Mutating a nanobody against Staphylococcus aureus SigS

SigS is a Staphylococcus aureus sigma factor, a protein that directs RNA polymerase to promoters. The site considered here is largely helical and mixes hydrophobic patches with glutamines and charged side chains.

Target sequence: MKFNDVYNKHHKIIHHLLKKYNISYNYDEYYQLLLIKMWQLSQIYKPSSKQSLSSFLFTRLNFYLIDLFRQQNQLKDVILCENNSPTLTEQPTYFNEHDLRLQDIFKLLNQRERLWLKLYLEGYKQFEIAEIMSLSLSTIKLIKMSVKRKCQHNFN

Starting nanobody: EVQLVESGGGLVQPGGSLTLSCAASGFTVSDYVMAWYRQAPGKKRELVAGIDEDGRLFYMDSVKGRFTISRDNAKNSVYLQMNSLRAEDTAVYYCARFPLTPIVPSDRIHWGQGTLVTVSS

The two are predicted to dock like this:
């Protein structure tokens, strides 16, 4: 699906969402983030899906925008090394190392695993990920297990 | 430290060609969505072209068929080949790196300093 076709038909979704959440500060930056996200979503949309493209984009961009507001201290829930039993460490330096660790994890993953992890972090359910990736749910479970193993084995 | 350094801007006549370069350091360009933006005087910054992690290319209608984005992973660089340049292409061109995920708070859009392209007879 070509970017300009998606943009011309659907870019108003972005304006709608920014208005919905009363985003006036950094409007242009949020607009650009949502624009590229809309493109990425359009590349993984399956026409055989029960949702229209418009509905799919709206739903996923809405979740993405909410996640942008909430994320900073919630990476622990997303790191697949299990929600680490020691509660949050409160040191600011953990935050910086946390960013580096996520990039290191991505480098350990193959293409399938990276796509799975991106979709998981964006809040997709496992059956939705299976449909998007054109894989069986059992294959998705195997990919999830592989990502968890690589994260736990190599994540210090 | 993440750095994006654009180069290759200059003065060119209508119908001419120019190649912009974006040299990246502090990260691997193939891990990110990379894009070129431009800002004409008195206008807002607008997307021109981009390349995603899988090498998929995208272009805005205003440049489609005239501009080509590419990536050289060995040089950790992104390029914009601009052909058939027009006066309305006059702008400061910016290289941009988009974040991997929304949950990496320090990893927002990173912008280069820009390189000026002037298309004038």

Numbering runs sequentially along each chain, without an antibody scheme. All structures and effects on binding are computed estimates, and none has been tested experimentally.

The nanobody initially meets SigS with its framework and all three binding loops, CDR1 to CDR3. Each candidate is made from, and compared with, the working design, meaning the best variant so far.

1. P102G+I103L+I109S alters CDR3, where Pro102 rests on target Tyr64, Asp67 and Leu68, Ile103 on target Gln71 and Leu121, and Ile109 on target Gln32 and Leu33. Computed binding goes down sharply, and the starting design stays. The candidate cannot be placed reliably on SigS. Trimming two packing side chains while loosening the backbone may be responsible.

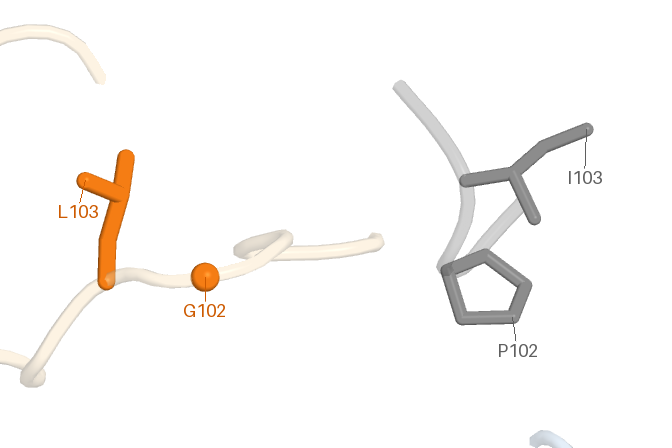
Close-up of I103L and P102G with the old binder laid onto the new pose, old side chains gray and new ones orange; target residues, otherwise blue, are too distant to appear. The close-ups each come from a single predicted structure, whose polar contacts are dashed; the text follows the consensus of the predictions, so the two can differ.

2. E53Y+P105H+R108H replaces CDR2 Glu53 and CDR3 Arg108, salt-bridged to target Lys118 and Glu29 respectively, and CDR3 Pro105, which grazes target Gln71. The set is predicted to be advantageous and becomes the working design. In a shifted pose, binder Tyr53 lies against target Leu115, Lys118 and Glu122, hydrogen-bonding to the last. Binder His105 hydrogen-bonds to target Gln71, while His108 hardly reaches SigS. The new contacts apparently outweigh the lost salt bridges.

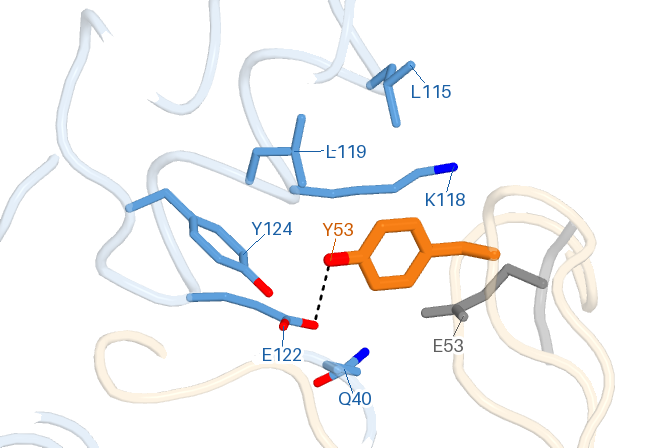
E53Y beside target Leu115, Lys118, Leu119 and Glu122.

3. Y53E+H105P reverts binder Tyr53, on the target patch around Lys118, and binder His105, on target Gln71. Computed binding goes down, so neither reversion is kept. The pose moves, with binder Glu53 hydrogen-bonding to target Gln40 and Pro105 meeting target Phe95. At least one of the two replaced rings evidently helps.

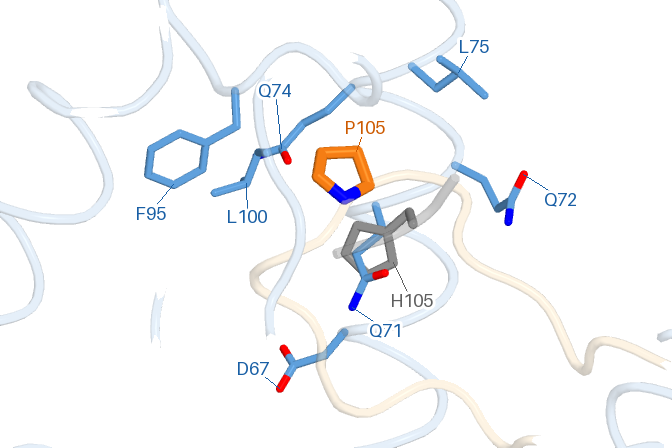
H105P with target Gln71, Gln72 and Phe95.

4. I103L+H105P changes binder Ile103, which touches target Leu121, and binder His105; both hydrogen-bond to target Gln71, the isoleucine through its backbone. The pair is predicted to be tolerated, without a gain, and is not adopted. Binder Leu103 keeps target Leu121 and adds Gln72 and Leu75, while Pro105 again finds target Phe95. This suggests that losing the tyrosine was the previous candidate's main cost, although leucine could be compensating here.

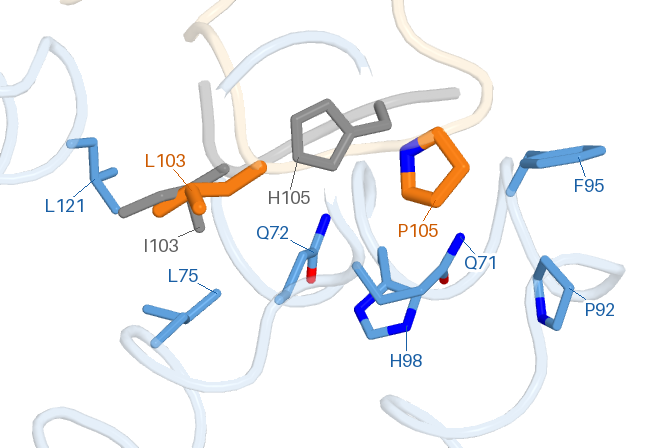
H105P and I103L among target Gln72, Leu75, Phe95 and Leu121.

5. Y53E+I103L+V104Y replaces binder Tyr53 on the target's Lys118 patch, Ile103 on target Leu121, and Val104, which brushes target Gln71 and Leu102. The combination is predicted to be damaging and is dropped. Binder Glu53 pairs with target Lys118, and both new CDR3 side chains reach target His98. That packing seemingly cannot repay the loss of the Tyr53 ring and several CDR1 contacts.

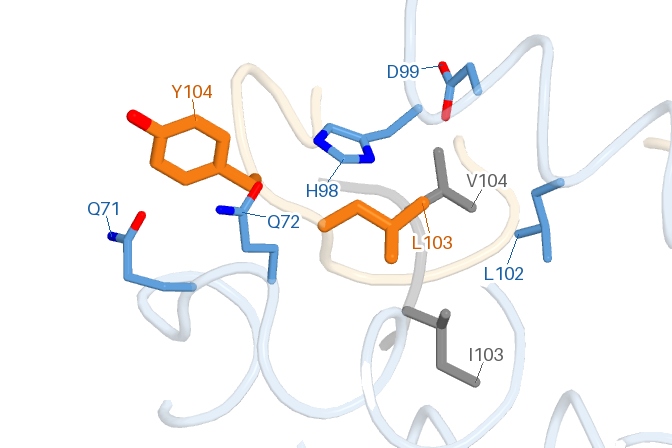
V104Y and I103L near target Gln71, His98 and Leu102, with the old binder laid onto the new pose.

6. L57I+I103R changes CDR2 Leu57, at the edge of target Trp39, and CDR3 Ile103, which contacts target Gln71 and Leu121. Computed binding goes up, and both mutations are carried forward. Binder Ile57 remains peripheral, while Arg103 lies against target Tyr124. As the nanobody resettles, its Asp52 meets target Trp39 and its Tyr53 hydrogen-bonds to target Gln40. Arginine's reach is the likelier cause, though this pair does not isolate it.

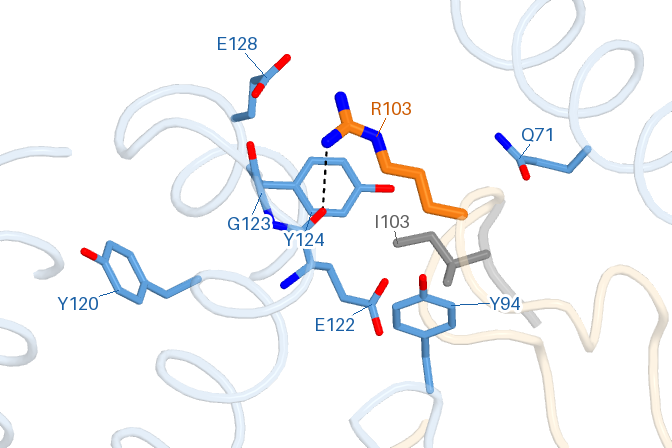
I103R with target Tyr120, Glu122 and Tyr124.

7. Y53E+V104A+H105P replaces binder Tyr53, now touching target Gln40, Gln111 and Leu115, along with Val104, faintly contacting target Glu122, and His105, currently without a stable partner. This is predicted to be severely damaging, and the working design stands. Binder Glu53 pairs with target Lys118, Ala104 makes only glancing contacts, and Pro105 meets target Asn96 to His98. Binder Asp31 loses its salt bridges to target Arg114 and Lys118, perhaps displaced by the glutamate.

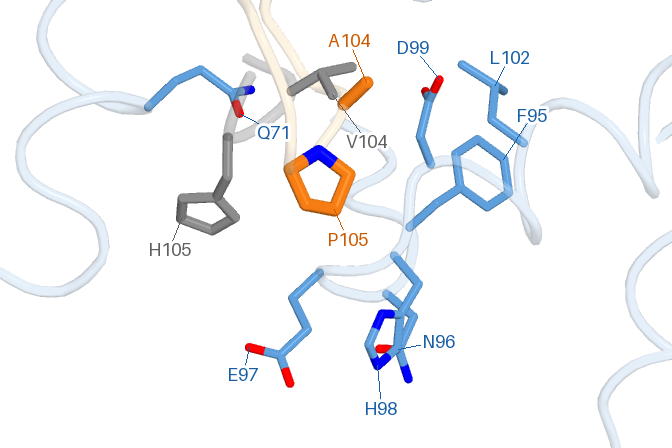
H105P and V104A near target Asn96, Glu97, His98 and Leu102.

8. Y53E alone removes the binder's ring from target Gln40 and Leu115. Computed binding probably goes down, and tyrosine stays. Binder Glu53 again takes target Lys118 while binder Asp31 loses both salt bridges, so glutamate seems to sacrifice packing for no net electrostatic benefit. The previous candidate's steeper fall likely involved its CDR3 mutations too.

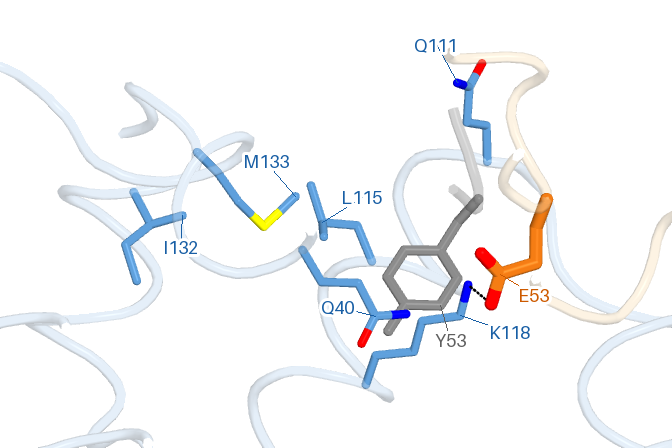
Y53E among target Gln40, Gln111, Leu115 and Lys118.

9. D52N+R56S alters CDR2, where Asp52 lies on target Trp39 and Arg56 hydrogen-bonds to target Gln43 and Ser134, close to the target's like-charged Arg112. Computed binding holds level, and the working design is unchanged. Binder Asn52 keeps its packing and adds a hydrogen bond to target Gln40, whereas Ser56 only skims target Trp39. The added bond and reduced repulsion may offset the arginine's lost contacts.

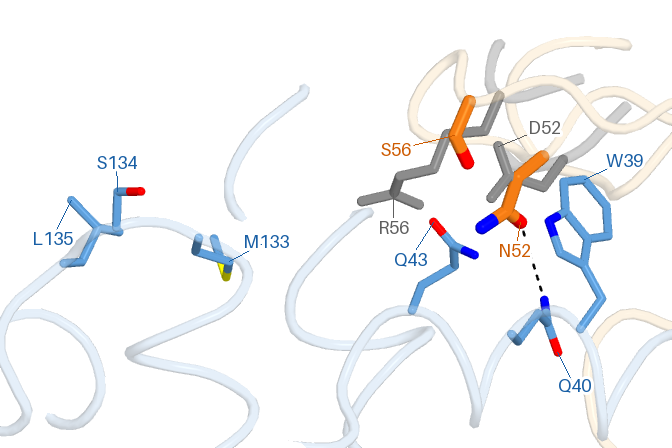
R56S and D52N with target Trp39, Gln40, Gln43 and Ser134.

10. D52N+H108R changes binder Asp52 on target Trp39 and His108, just within reach of target Glu29. The pair is predicted to be tolerated but offers no improvement and is left behind. Binder Asn52 again bonds to target Gln40, and Arg108 does not recover its original salt bridge. An extra hydrogen bond may be worth little when it merely replaces one to water.

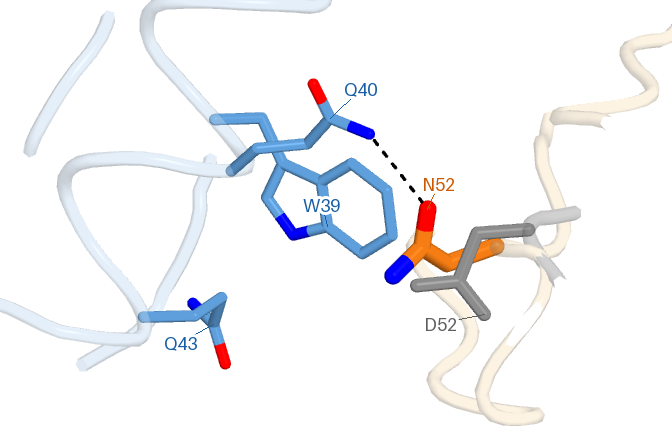
D52N beside target Trp39, Gln40 and Gln43.

11. D52L+P102T+R103I replaces binder Asp52 on target Trp39, Pro102 on target Tyr64, Asp67 and Leu68, and Arg103 on target Tyr124. Computed binding goes down, and the candidate is set aside. Binder Leu52 keeps the tryptophan contact, but Thr102 moves to target Gln74 and Ile103 to target Asp99 and Leu102. Displacement of this CDR3 segment is a plausible cause.

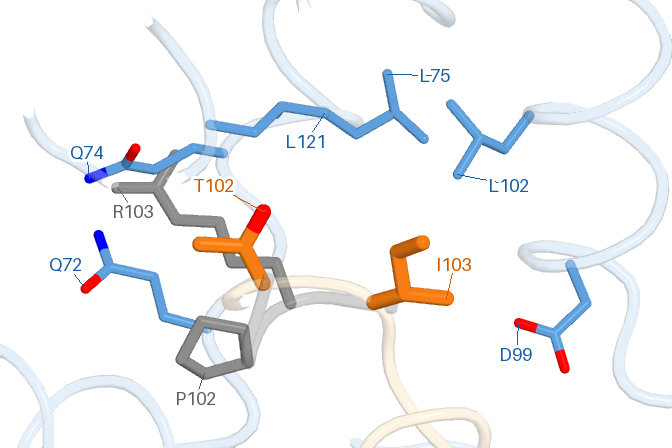
P102T and R103I near target Gln74, Asp99 and Leu102, with the old binder laid onto the new pose.

12. V33Q puts a polar side chain in CDR1, where Val33 sits against target Ile36 and Trp39. It is predicted to be neutral, so valine remains. Binder Gln33 retains target Ile36 and hydrogen-bonds to target Gln40. The shifted pose gains CDR1 contacts and loses framework and CDR2 packing, apparently an even trade.

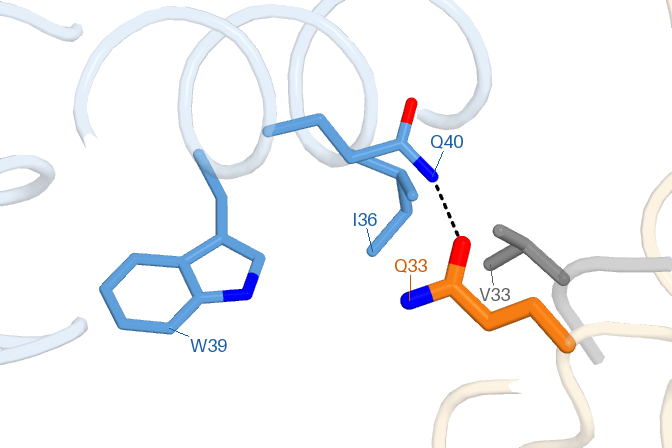
V33Q with target Ile36, Trp39 and Gln40.

13. I51Y enlarges CDR2 Ile51, which has only marginal contact with target Trp39. The mutation is predicted to be damaging and is not kept. Binder Tyr51 finds no consistent partner on SigS. The contacts do not explain the loss; the ring might disturb the nanobody's own packing.

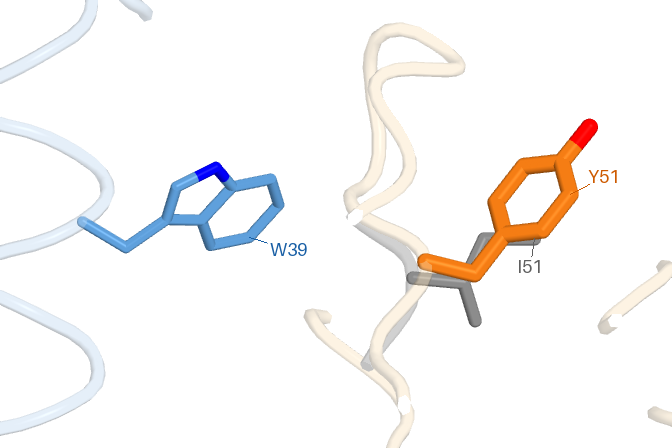
I51Y and target Trp39.

14. D54G removes the side chain of CDR2 Asp54, which forms a salt bridge with target Arg112. Computed binding goes up markedly, making this the working design. Binder Gly54 has no lasting target contact, but the pose shifts: binder Asp31 gains packing on target Lys118, and binder Leu100 on target Leu121 and Glu122. Glycine's backbone freedom, or release from the salt bridge, may let the other loops seat better.

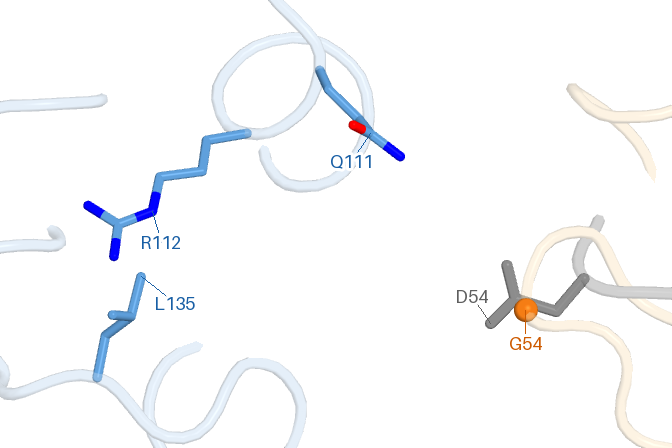
D54G near target Gln111, Arg112 and Leu135.

15. P99N+H108R changes CDR3 Pro99, resting on target Leu33, and His108, still grazing target Glu29. Computed binding is essentially unchanged, and neither mutation is adopted. Binder Asn99 makes only light contacts, while Arg108 lies along target Glu29 and Leu33. Packing lost at one position may be recovered at the other.

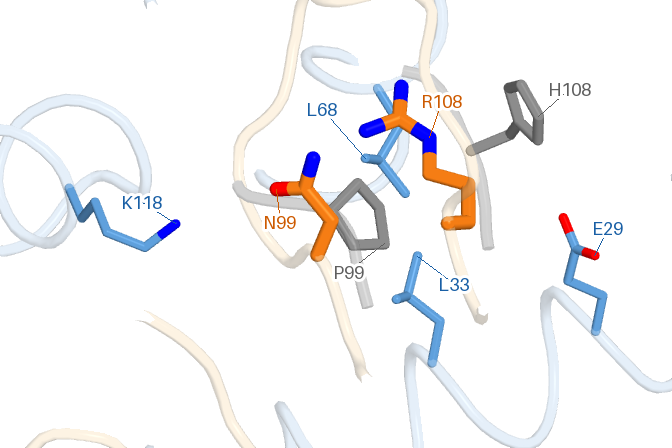
H108R and P99N with target Glu29, Leu33, Leu68 and Lys118.

16. S30K+I57F+S106N mutates a peripheral residue in each loop: Ser30 near target Lys118, Ile57 near target Trp39, and Ser106 near target Pro92 and Phe95. Together they are predicted to be damaging and are discarded. All three replacements remain loosely engaged, with binder Asn106 now near target Gln72. Binder Tyr32 and Thr101 lose hydrogen bonds to target Gln103 and Tyr64, but other bonds form, leaving the cause unclear.

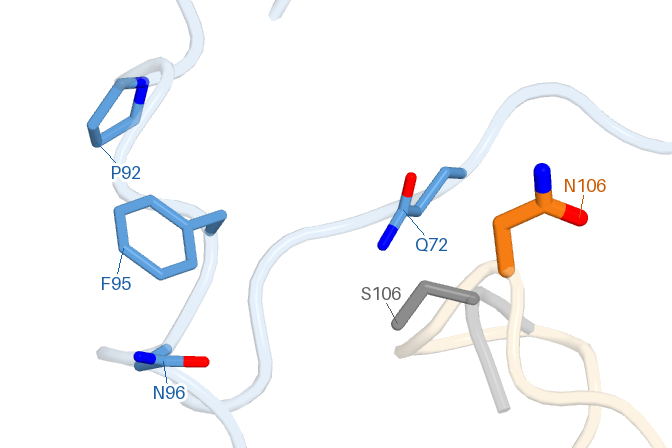
S106N among target Gln72, Pro92, Phe95 and Asn96.

17. R103I reverts binder Arg103, which by now lies against target Val78, Tyr120 and Leu121 and hydrogen-bonds to the latter two. Computed binding goes down, so arginine stays. Binder Ile103 still packs, against target Asp67, Val78, Leu88 and Leu121, but exchanges those hydrogen bonds for a backbone bond to target Gln72. This single mutation suggests that the pocket favors a long side chain with a hydrogen-bonding tip.

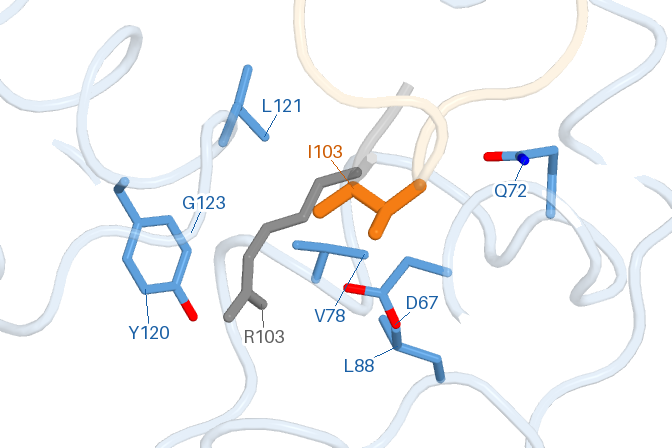
R103I with target Val78, Leu88, Tyr120 and Leu121.

The best design overall is candidate 14, carrying E53Y+D54G+L57I+I103R+P105H+R108H. Its predicted binding is far better than that of the start, and its interface is modeled with confidence.

Final nanobody: EVQLVESGGGLVQPGGSLTLSCAASGFTVSDYVMAWYRQAPGKKRELVAGIDYGGRIFYMDSVKGRFTISRDNAKNSVYLQMNSLRAEDTAVYYCARFPLTPRVHSDHIHWGQGTLVTVSS

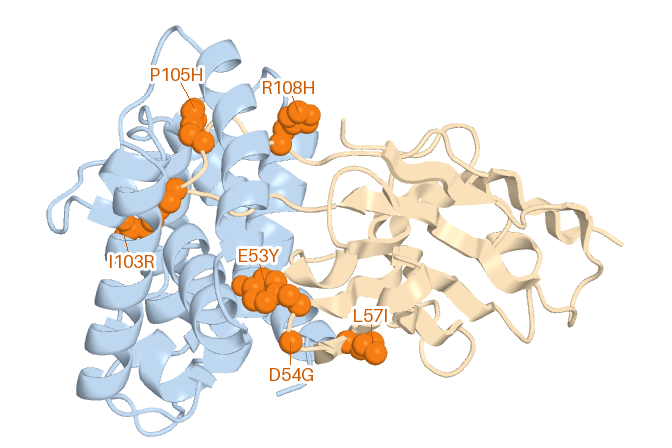
The whole final complex, with the target pale blue, the binder pale orange and side chains that differ from the start as orange spheres.

The predictions favor a binder that covers the target's hydrophobic Phe3, Leu33, Ile36 and Trp39 with rings, here Phe58 and Phe98, although neither was varied. On the target patch formed by Leu115, Lys118, Leu119 and Glu122, they prefer tyrosine to glutamate at binder position 53, leaving binder Asp31 to pair with target Arg114 and Lys118. The clearest single-mutation support is for glycine at binder position 54 and arginine at 103, where it both packs against and hydrogen-bonds to target Tyr120. Binder Pro102 and His105 cover the surface around target Tyr64 and Leu68, but their individual value is unresolved.

The models argue against tyrosine at binder position 51 and against combinations that replace Pro102 and its neighbor at 103 together. Candidates adding hydrogen bonds to target Gln40 from binder positions 33 or 52 bring no predicted gain, and a salt bridge need not be preserved when giving it up allows broader packing.